A tyrosine on a helix, with a methionine and a phenylalanine about a turn away, marks the site considered here on an endonuclease domain-containing protein from Agreia. Every structure and binding outcome below comes from computation, not experiment.

Target: MIDALIDAVQCQPEEYSVVVIDSALNKGLVTLRQLEAAFERLPRRYTRALGRADGRSQSGTETLVRLRLRALGIRVSLQVRVSGVGYVDLIVGDRFVLECDSRRFHTGHERYHGDRLRDRELIRLGYLPMRLTYEMIMFDWPETLETILSRVRRREHLWPRRSKTGKTAARRTKTRDEDGSS

Starting minibinder, 67 residues: MILPRRIIRQMKELAHIYEDPDFRSSPDLRRRFDEAFERLRRTAAAEGIYIRSLASLIVLFPDFFPN

The predicted pose of the binder on its target:
């Protein structure tokens, strides 16, 4: 296994080397210790790729999205548990959920309905869910990225902050003067 | 990394056979898989992508071979 992994990473750009490492860790095919030992004799880019790896990643597309957004300075959390929903693939900021659809090669109608119920529950809880297909990530990344960035630029990936006017000023006044929740 | 569409189609073929519940118990499915895998290896090698084994395939293309 280690030799097959070394061969697989050596022919790849660093970004895809991380995809391969994440996959091997997630599948339990290797341990982090084994990778550290095996990469000692390789160029430094492989140690750097190992530092970017996270075995919680469930798919290659999930890894790629994580890396690309983090390279732009965007805060991304992976495999976050949301009460009432379960684990979501990625959260951008506080509430912008990205689901990397790794099931597209095994399509049955049963997963279609379940995915819609999951999205509805995320919306009810105040999250902004977006499903990313393999094609959107691999073949249409510039348009996909622009859609993600448009939300980030509008700060829609963050929970609303309290305001000094209007609705939040009412909350702020309640929490400071009359309501103990500030 | 952008994969040629013919490699994507061959990967989908392999993934479909691999997921068949009878894959591990059917000599016919295993033979079909092995033939398709050798075709993929040749097509990929022509593009500079070298796939040594099934283990390499699985780690290289995790979106086609989930756990």
């Amino acid at each position: 296994m280690i030799d097959a992994l070394i061969d697989a990473v050596q022919c790849q750009p660093e970004e895809y080397s991380v995809v391969v490492i994440d996959s091997a860790l997630n599948k339990g095919l290797v341990t982090l210790r084994q990778l550290e030992a095996a990469f000692e004799r390789l160029p430094r880019r492989y140690t750097r790729a190992l530092g970017r790896a996270d075995g919680r990643s469930q798919s290659g597309t999930e890894t790629l999205v994580r890396l690309r957004l983090r390279a732009l300075g965007i805060r991304v959390s992976l495999q976050v548990r949301v009460s009432g929903v379960g684990y979501v693939d990625l959260i951008v900021g506080d509430r912008f959920v990205l689901e990397c659809d790794s099931r597209r090669f095994h399509t049955g109608h049963e997963r279609y309905h379940g995915d819609r119920l999951r999205d509805r529950e995320l919306i009810r809880l105040g999250y902004l869910p977006m499903r990313l297909t393999y094609e959107m990530i691999m073949f249409d990344w510039p348009e996909t990225l622009e859609t993600i960035l448009s939300r980030v630029r509008r700060r829609e990936h963050l929970w609303p902050r309290r305001s000094k006017t209007g609705k939040t000023a009412a909350r702020r006044t309640k929490t400071r003067d009359e309501d103990g929740s500030s | 990394m952008i994969l040629p569409r013919r490699i994507i189609r061959q990967m989908k073929e392999l993934a479909h056979i691999y997921e068949d519940p009878d894959f591990r118990s059917s000599p016919d499915l295993r033979r079909r898989f092995d033939e398709a895998f050798e075709r993929l290896r040749r097509t990929a090698a022509a593009e500079g992508i070298y796939i040594r084994s099934l283990a390499s395939l699985i780690v290289l293309f995790p979106d086609f071979f989930p756990n």

All mutations are in the binder. Each mutant is compared with its parent, the best design so far.

## Mutant 1

Q: How is Y50H/S56H predicted to fare against the starting design?

A: It fares worse. Position 50 lies in a loop and position 56 in helix 3. Neither design settles into a reliable pose, so contacts cannot explain the difference. The starting design remains the parent.

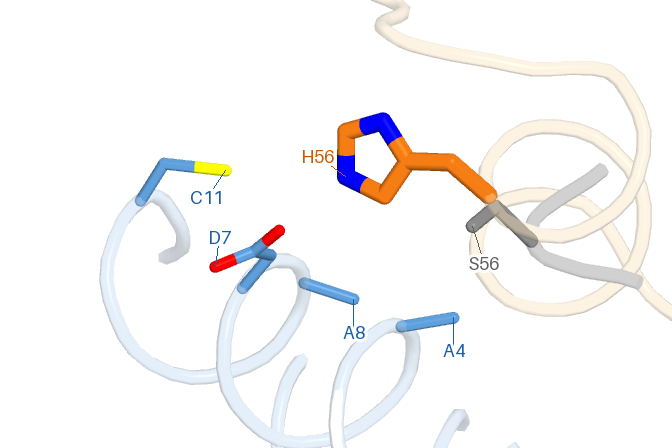
S56H near target A4, D7, A8 and C11, with the old side chain gray, the new one orange and target residues blue. The close-ups each come from a single predicted structure, whose polar contacts are dashed; the text goes by what most predictions agree on, which may be fewer bonds.

## Mutant 2

Q: I8F/Y50H/V59L and the parent are predicted to bind about equally. True or false?

A: False; the mutant is predicted to bind better, and a defined pose appears. F8 in helix 1 lies against target Y134, E135 and F139, while L59 in helix 3 meets target A4, L5 and V20. H50 makes no consistent contact. Larger hydrophobic side chains plausibly anchor the two patches, though no mutation is tested alone. All three carry forward.

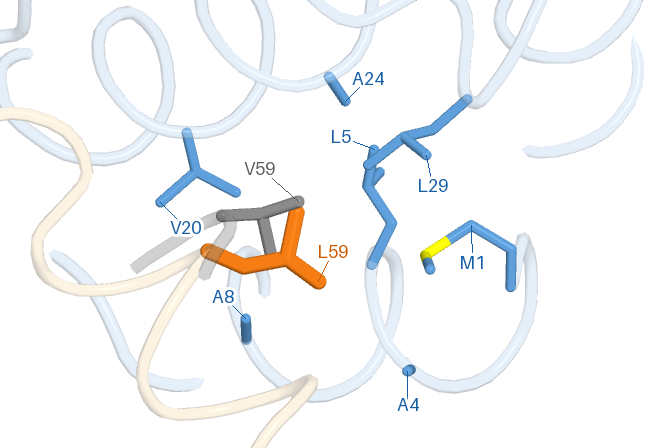
V59L among target M1, A4, L5, A8, V20, A24 and L29.

## Mutant 3

Q: Is the predicted effect of E19H/D63Q on affinity enhancing, neutral or detrimental?

A: Strongly detrimental. In the parent, E19 in helix 1 touches target F105 and hydrogen-bonds to H106. Loop residue D63 hydrogen-bonds to the target's G60 and T61 backbone and T61 side chain. The mutant has no dependable pose. Losing a carboxylate suited to those backbone NH groups may matter, but either mutation could be responsible.

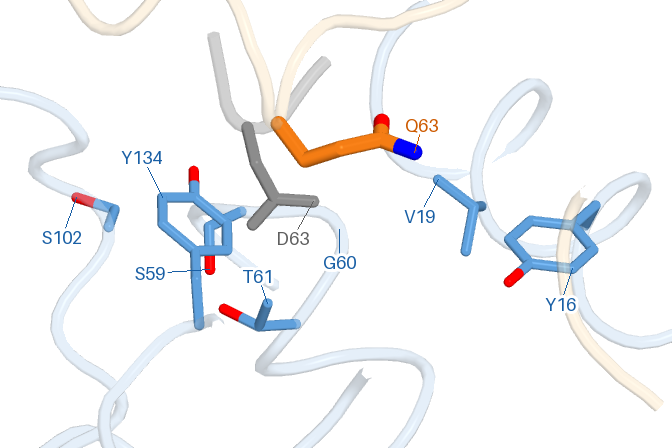
D63Q with target Y16, V19, S59, G60, T61, S102 and Y134.

## Mutant 4

Q: If we make R5Q/I58M, do we lose predicted affinity?

A: Yes, it falls. The parent's R5, in helix 1, rests on target F139, and I58, in helix 3, on target K27. Glutamine may cover an aromatic ring less well than arginine, but the mutant's pose is too uncertain to separate the two mutations. The parent stays.

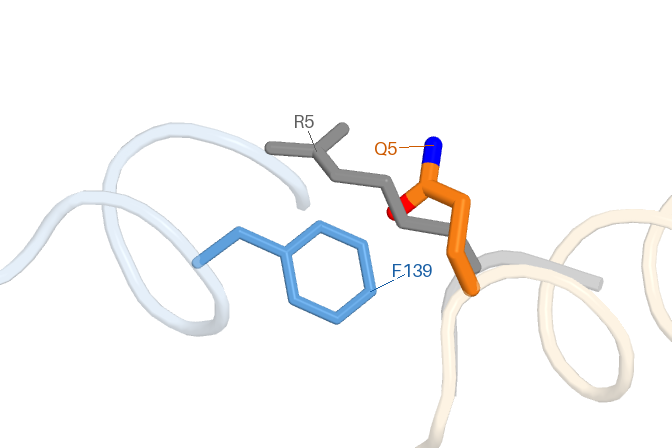
R5Q beside target F139.

## Mutant 5

Q: Does D63E show enhanced predicted affinity over the parent?

A: Yes, enhanced. The longer acid keeps the hydrogen bonds to target G60 and T61. Elsewhere, binder M1 gains contacts with target P13 and R68, and binder I2 with target P142, while contacts with target A4, V19 and K27 are lost. The benefit may come from this reseating of the binder. E63 carries forward.

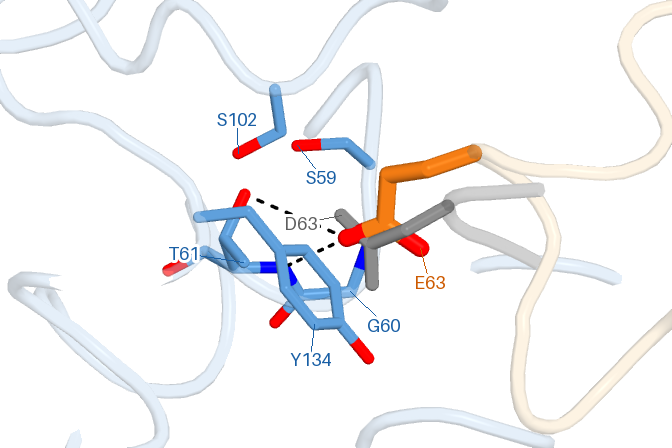
D63E with target S59, G60, T61, S102 and Y134.

## Mutant 6

Q: Is E19Q/L59K predicted to strengthen or weaken binding?

A: To weaken it greatly, leaving no reliable pose. The parent's E19 now forms a salt bridge with target R104, and L59 nestles against target V20, S23 and A24. The mutations neutralize one partner of the bridge and put a charge on a mostly nonpolar patch. Either could be costly.

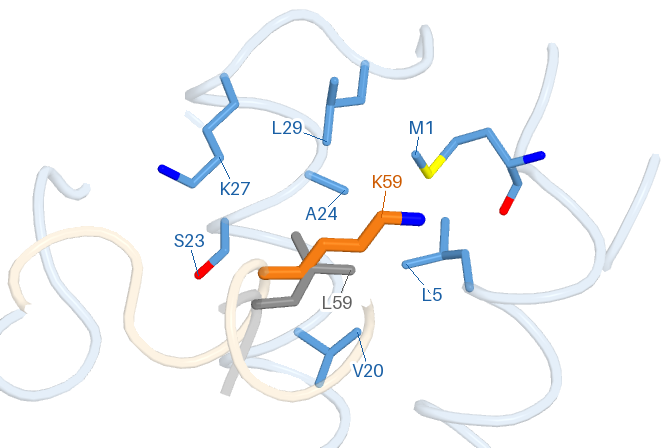
L59K, overlaid on the parent's pose, with target M1, L5, V20, S23, A24, K27 and L29.

## Mutant 7

Q: How does F8Y/L59G fare against the parent in the prediction?

A: It fares far worse, and its placement becomes uncertain. Tyrosine adds a hydroxyl where F8 meets target Y134, E135 and F139. Glycine removes the side chain covering target V20 and A24, and may also loosen helix 3. Their separate costs are unknown.

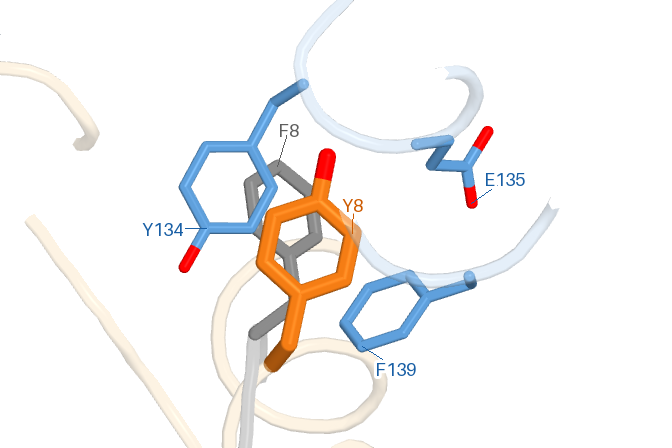
F8Y with target Y134, E135 and F139.

## Mutant 8

Q: S56H and the parent are predicted to bind about equally. True or false?

A: False; the mutant is predicted to bind far worse, with no settled pose. S56 only grazes target A4 and A8. A light contact need not mean spare room: an imidazole ring probably crowds the gap between the helices.

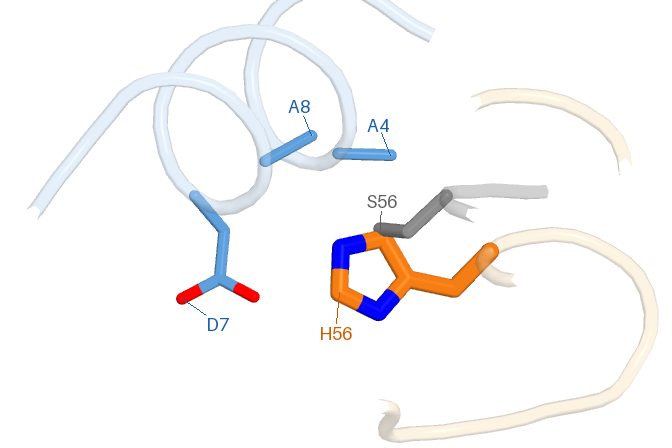
S56H facing target A4, D7 and A8.

## Mutant 9

Q: Is F64K predicted to be enhancing, neutral or detrimental?

A: Strongly detrimental. Loop residue F64 leans on target Y134, and with lysine there the model cannot place the binder reliably. This parent appears to depend on that aromatic contact, so the mutant is set aside.

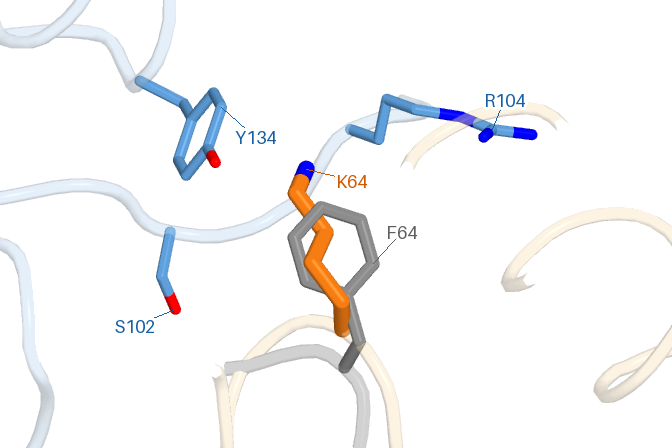
F64K near target S102, R104 and Y134.

## Mutant 10

Q: Does A15V/L59E cost predicted affinity?

A: Yes, it falls sharply, and the pose is lost. A15 in helix 1 just brushes target R104, and valine is bulkier and less suited to a helix. Glutamate brings a charge to the patch around target V20 and A24. Every replacement of L59 has fared poorly, suggesting a hydrophobic preference, though each came with a second mutation.

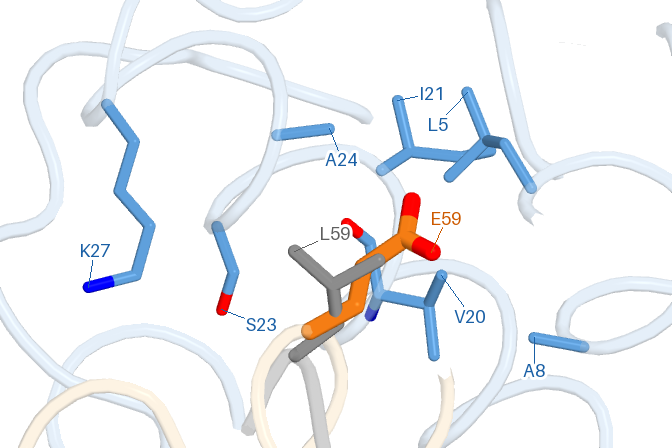
L59E, overlaid on the parent's pose, with target L5, A8, V20, I21, S23, A24 and K27.

## Mutant 11

Q: Is predicted affinity enhanced by H50P/R52S?

A: No, it is greatly diminished. In this binder loop, H50 now touches target C11 and makes a backbone hydrogen bond to Q12, while R52 forms a salt bridge with target D7. Proline restricts the backbone and lacks an NH, and serine cannot replace the charge pair. Either might explain why no clear pose survives.

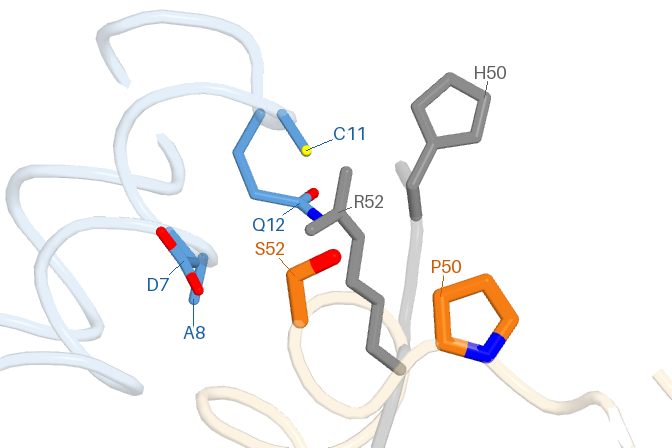
R52S and H50P with target D7, A8, C11 and Q12.

## Mutant 12

Q: Should I2N/F64K strengthen or weaken binding, according to the prediction?

A: It should strengthen it. Near the binder's N-terminus, N2 keeps I2's contact with target F139, gives up P142, and hydrogen-bonds to the target's W141 backbone. K64 lies along target F105 and Y134 and hydrogen-bonds to the R103 backbone. Binder F8 and M11 also reach target F105.

F64K alone fares far worse on this same parent, so I2N makes the difference, perhaps by securing a pose in which lysine is useful. Both carry forward.

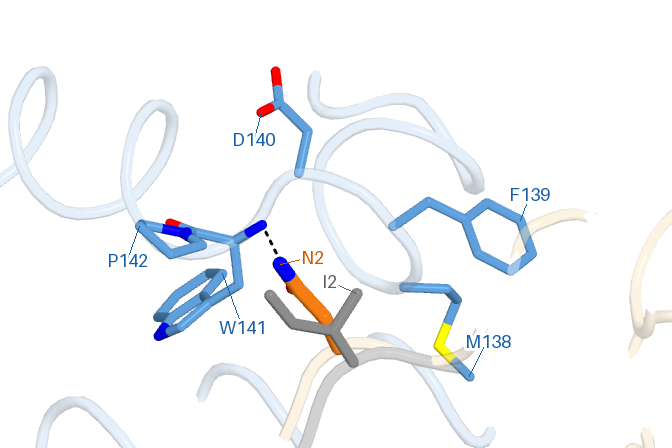
I2N beside target M138, F139, D140, W141 and P142.

## Mutant 13

Q: How is M1V/P66L predicted to fare?

A: Far worse, without a trustworthy pose. The parent's M1 lies on target P13 and Y16, its backbone hydrogen-bonded to target R68. P66 touches target R104. Valine has less reach than methionine, and leucine relaxes the C-terminal loop; either may unseat an end of the binder.

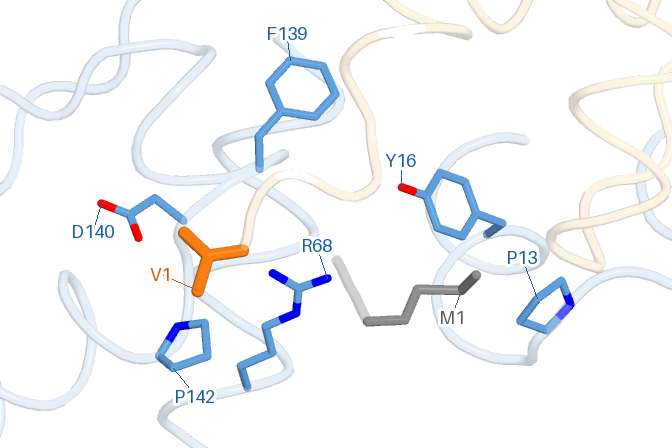
M1V, overlaid on the parent's pose, with target P13, Y16, R68, F139, D140 and P142.

## Mutant 14

Q: M11Q/E63D and the parent have about equal predicted affinity. True or false?

A: False; the mutant's is higher. Q11 in helix 1 gives up methionine's contact with target F105 but hydrogen-bonds to target Y134. D63 keeps the backbone bonds to target G60 and T61 and adds bonds to T61 and S102. Binder N2 gains a bond to the target's D140 backbone, while those from binder L59 to target S23 and binder K64 to target R103 disappear.

Glutamate was favored earlier, so the best acid length may depend on context, or Q11 may supply the gain. Both mutations carry forward.

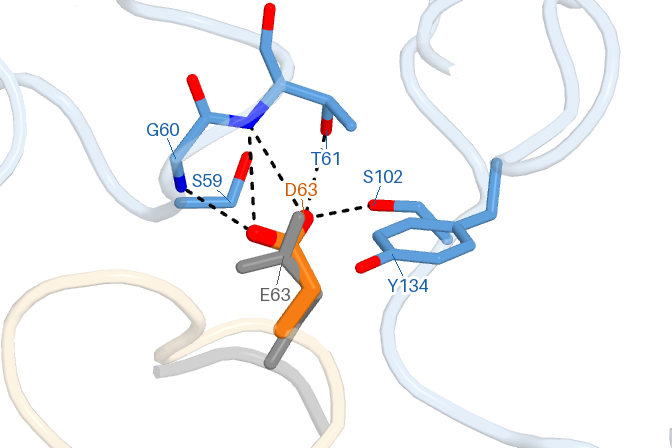
E63D with target S59, G60, T61, S102 and Y134.

## Mutant 15

Q: How would you classify the predicted effect of F61T/P66Q: enhancing, neutral or detrimental?

A: Strongly detrimental, with no stable placement. Loop residue F61 sits against target Y16 and M138, and P66's backbone now hydrogen-bonds to target K27. Threonine probably leaves that hydrophobic surface underfilled, and glutamine may loosen the loop. The parent is kept.

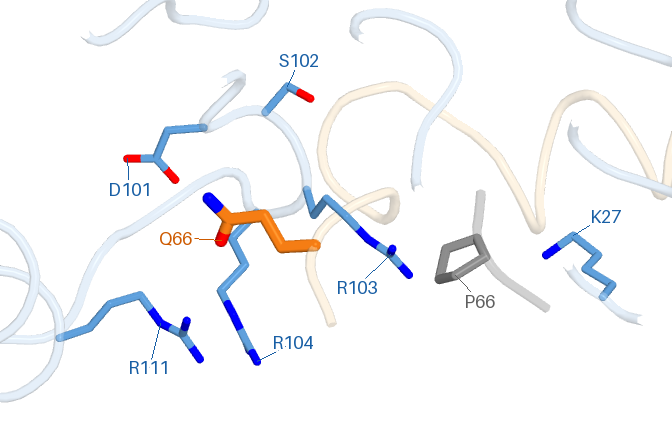
P66Q, overlaid on the parent's pose, with target K27, D101, S102, R103, R104 and R111.

## What the target wants

The best design is mutant 14, which carries I2N/I8F/M11Q/Y50H/V59L/F64K. It has a confidently modelled interface and is predicted to bind far better than the start.

Final sequence: MNLPRRIFRQQKELAHIYEDPDFRSSPDLRRRFDEAFERLRRTAAAEGIHIRSLASLILLFPDKFPN

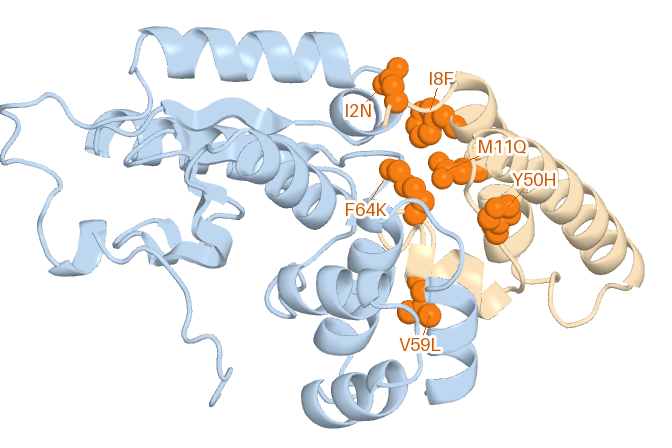
The final complex, with the target pale blue, the binder pale orange and side chains that differ from the start as orange spheres.

The predictions favor hydrophobic coverage: binder F8 against target F105, Y134 and F139; binder L59 and L60 around target V20; and binder F61 and M1 beside target Y16.

They also favor well-placed polar groups. An acid at binder position 63 meets the target's G60 and T61 backbone, binder N2 meets the D140 and W141 backbone, and binder Q11 bonds to Y134. Binder R5 and R52 lie by the target acids E135 and D7. Lysine at binder position 64 is favored only alongside N2.

The clearest thing to avoid is a bulky residue such as histidine at binder position 56. With less certainty, since the mutations came in pairs, the predictions also disfavor charge or glycine at 59, losing the acid at 19 or 63, shrinking F61, and replacing P66.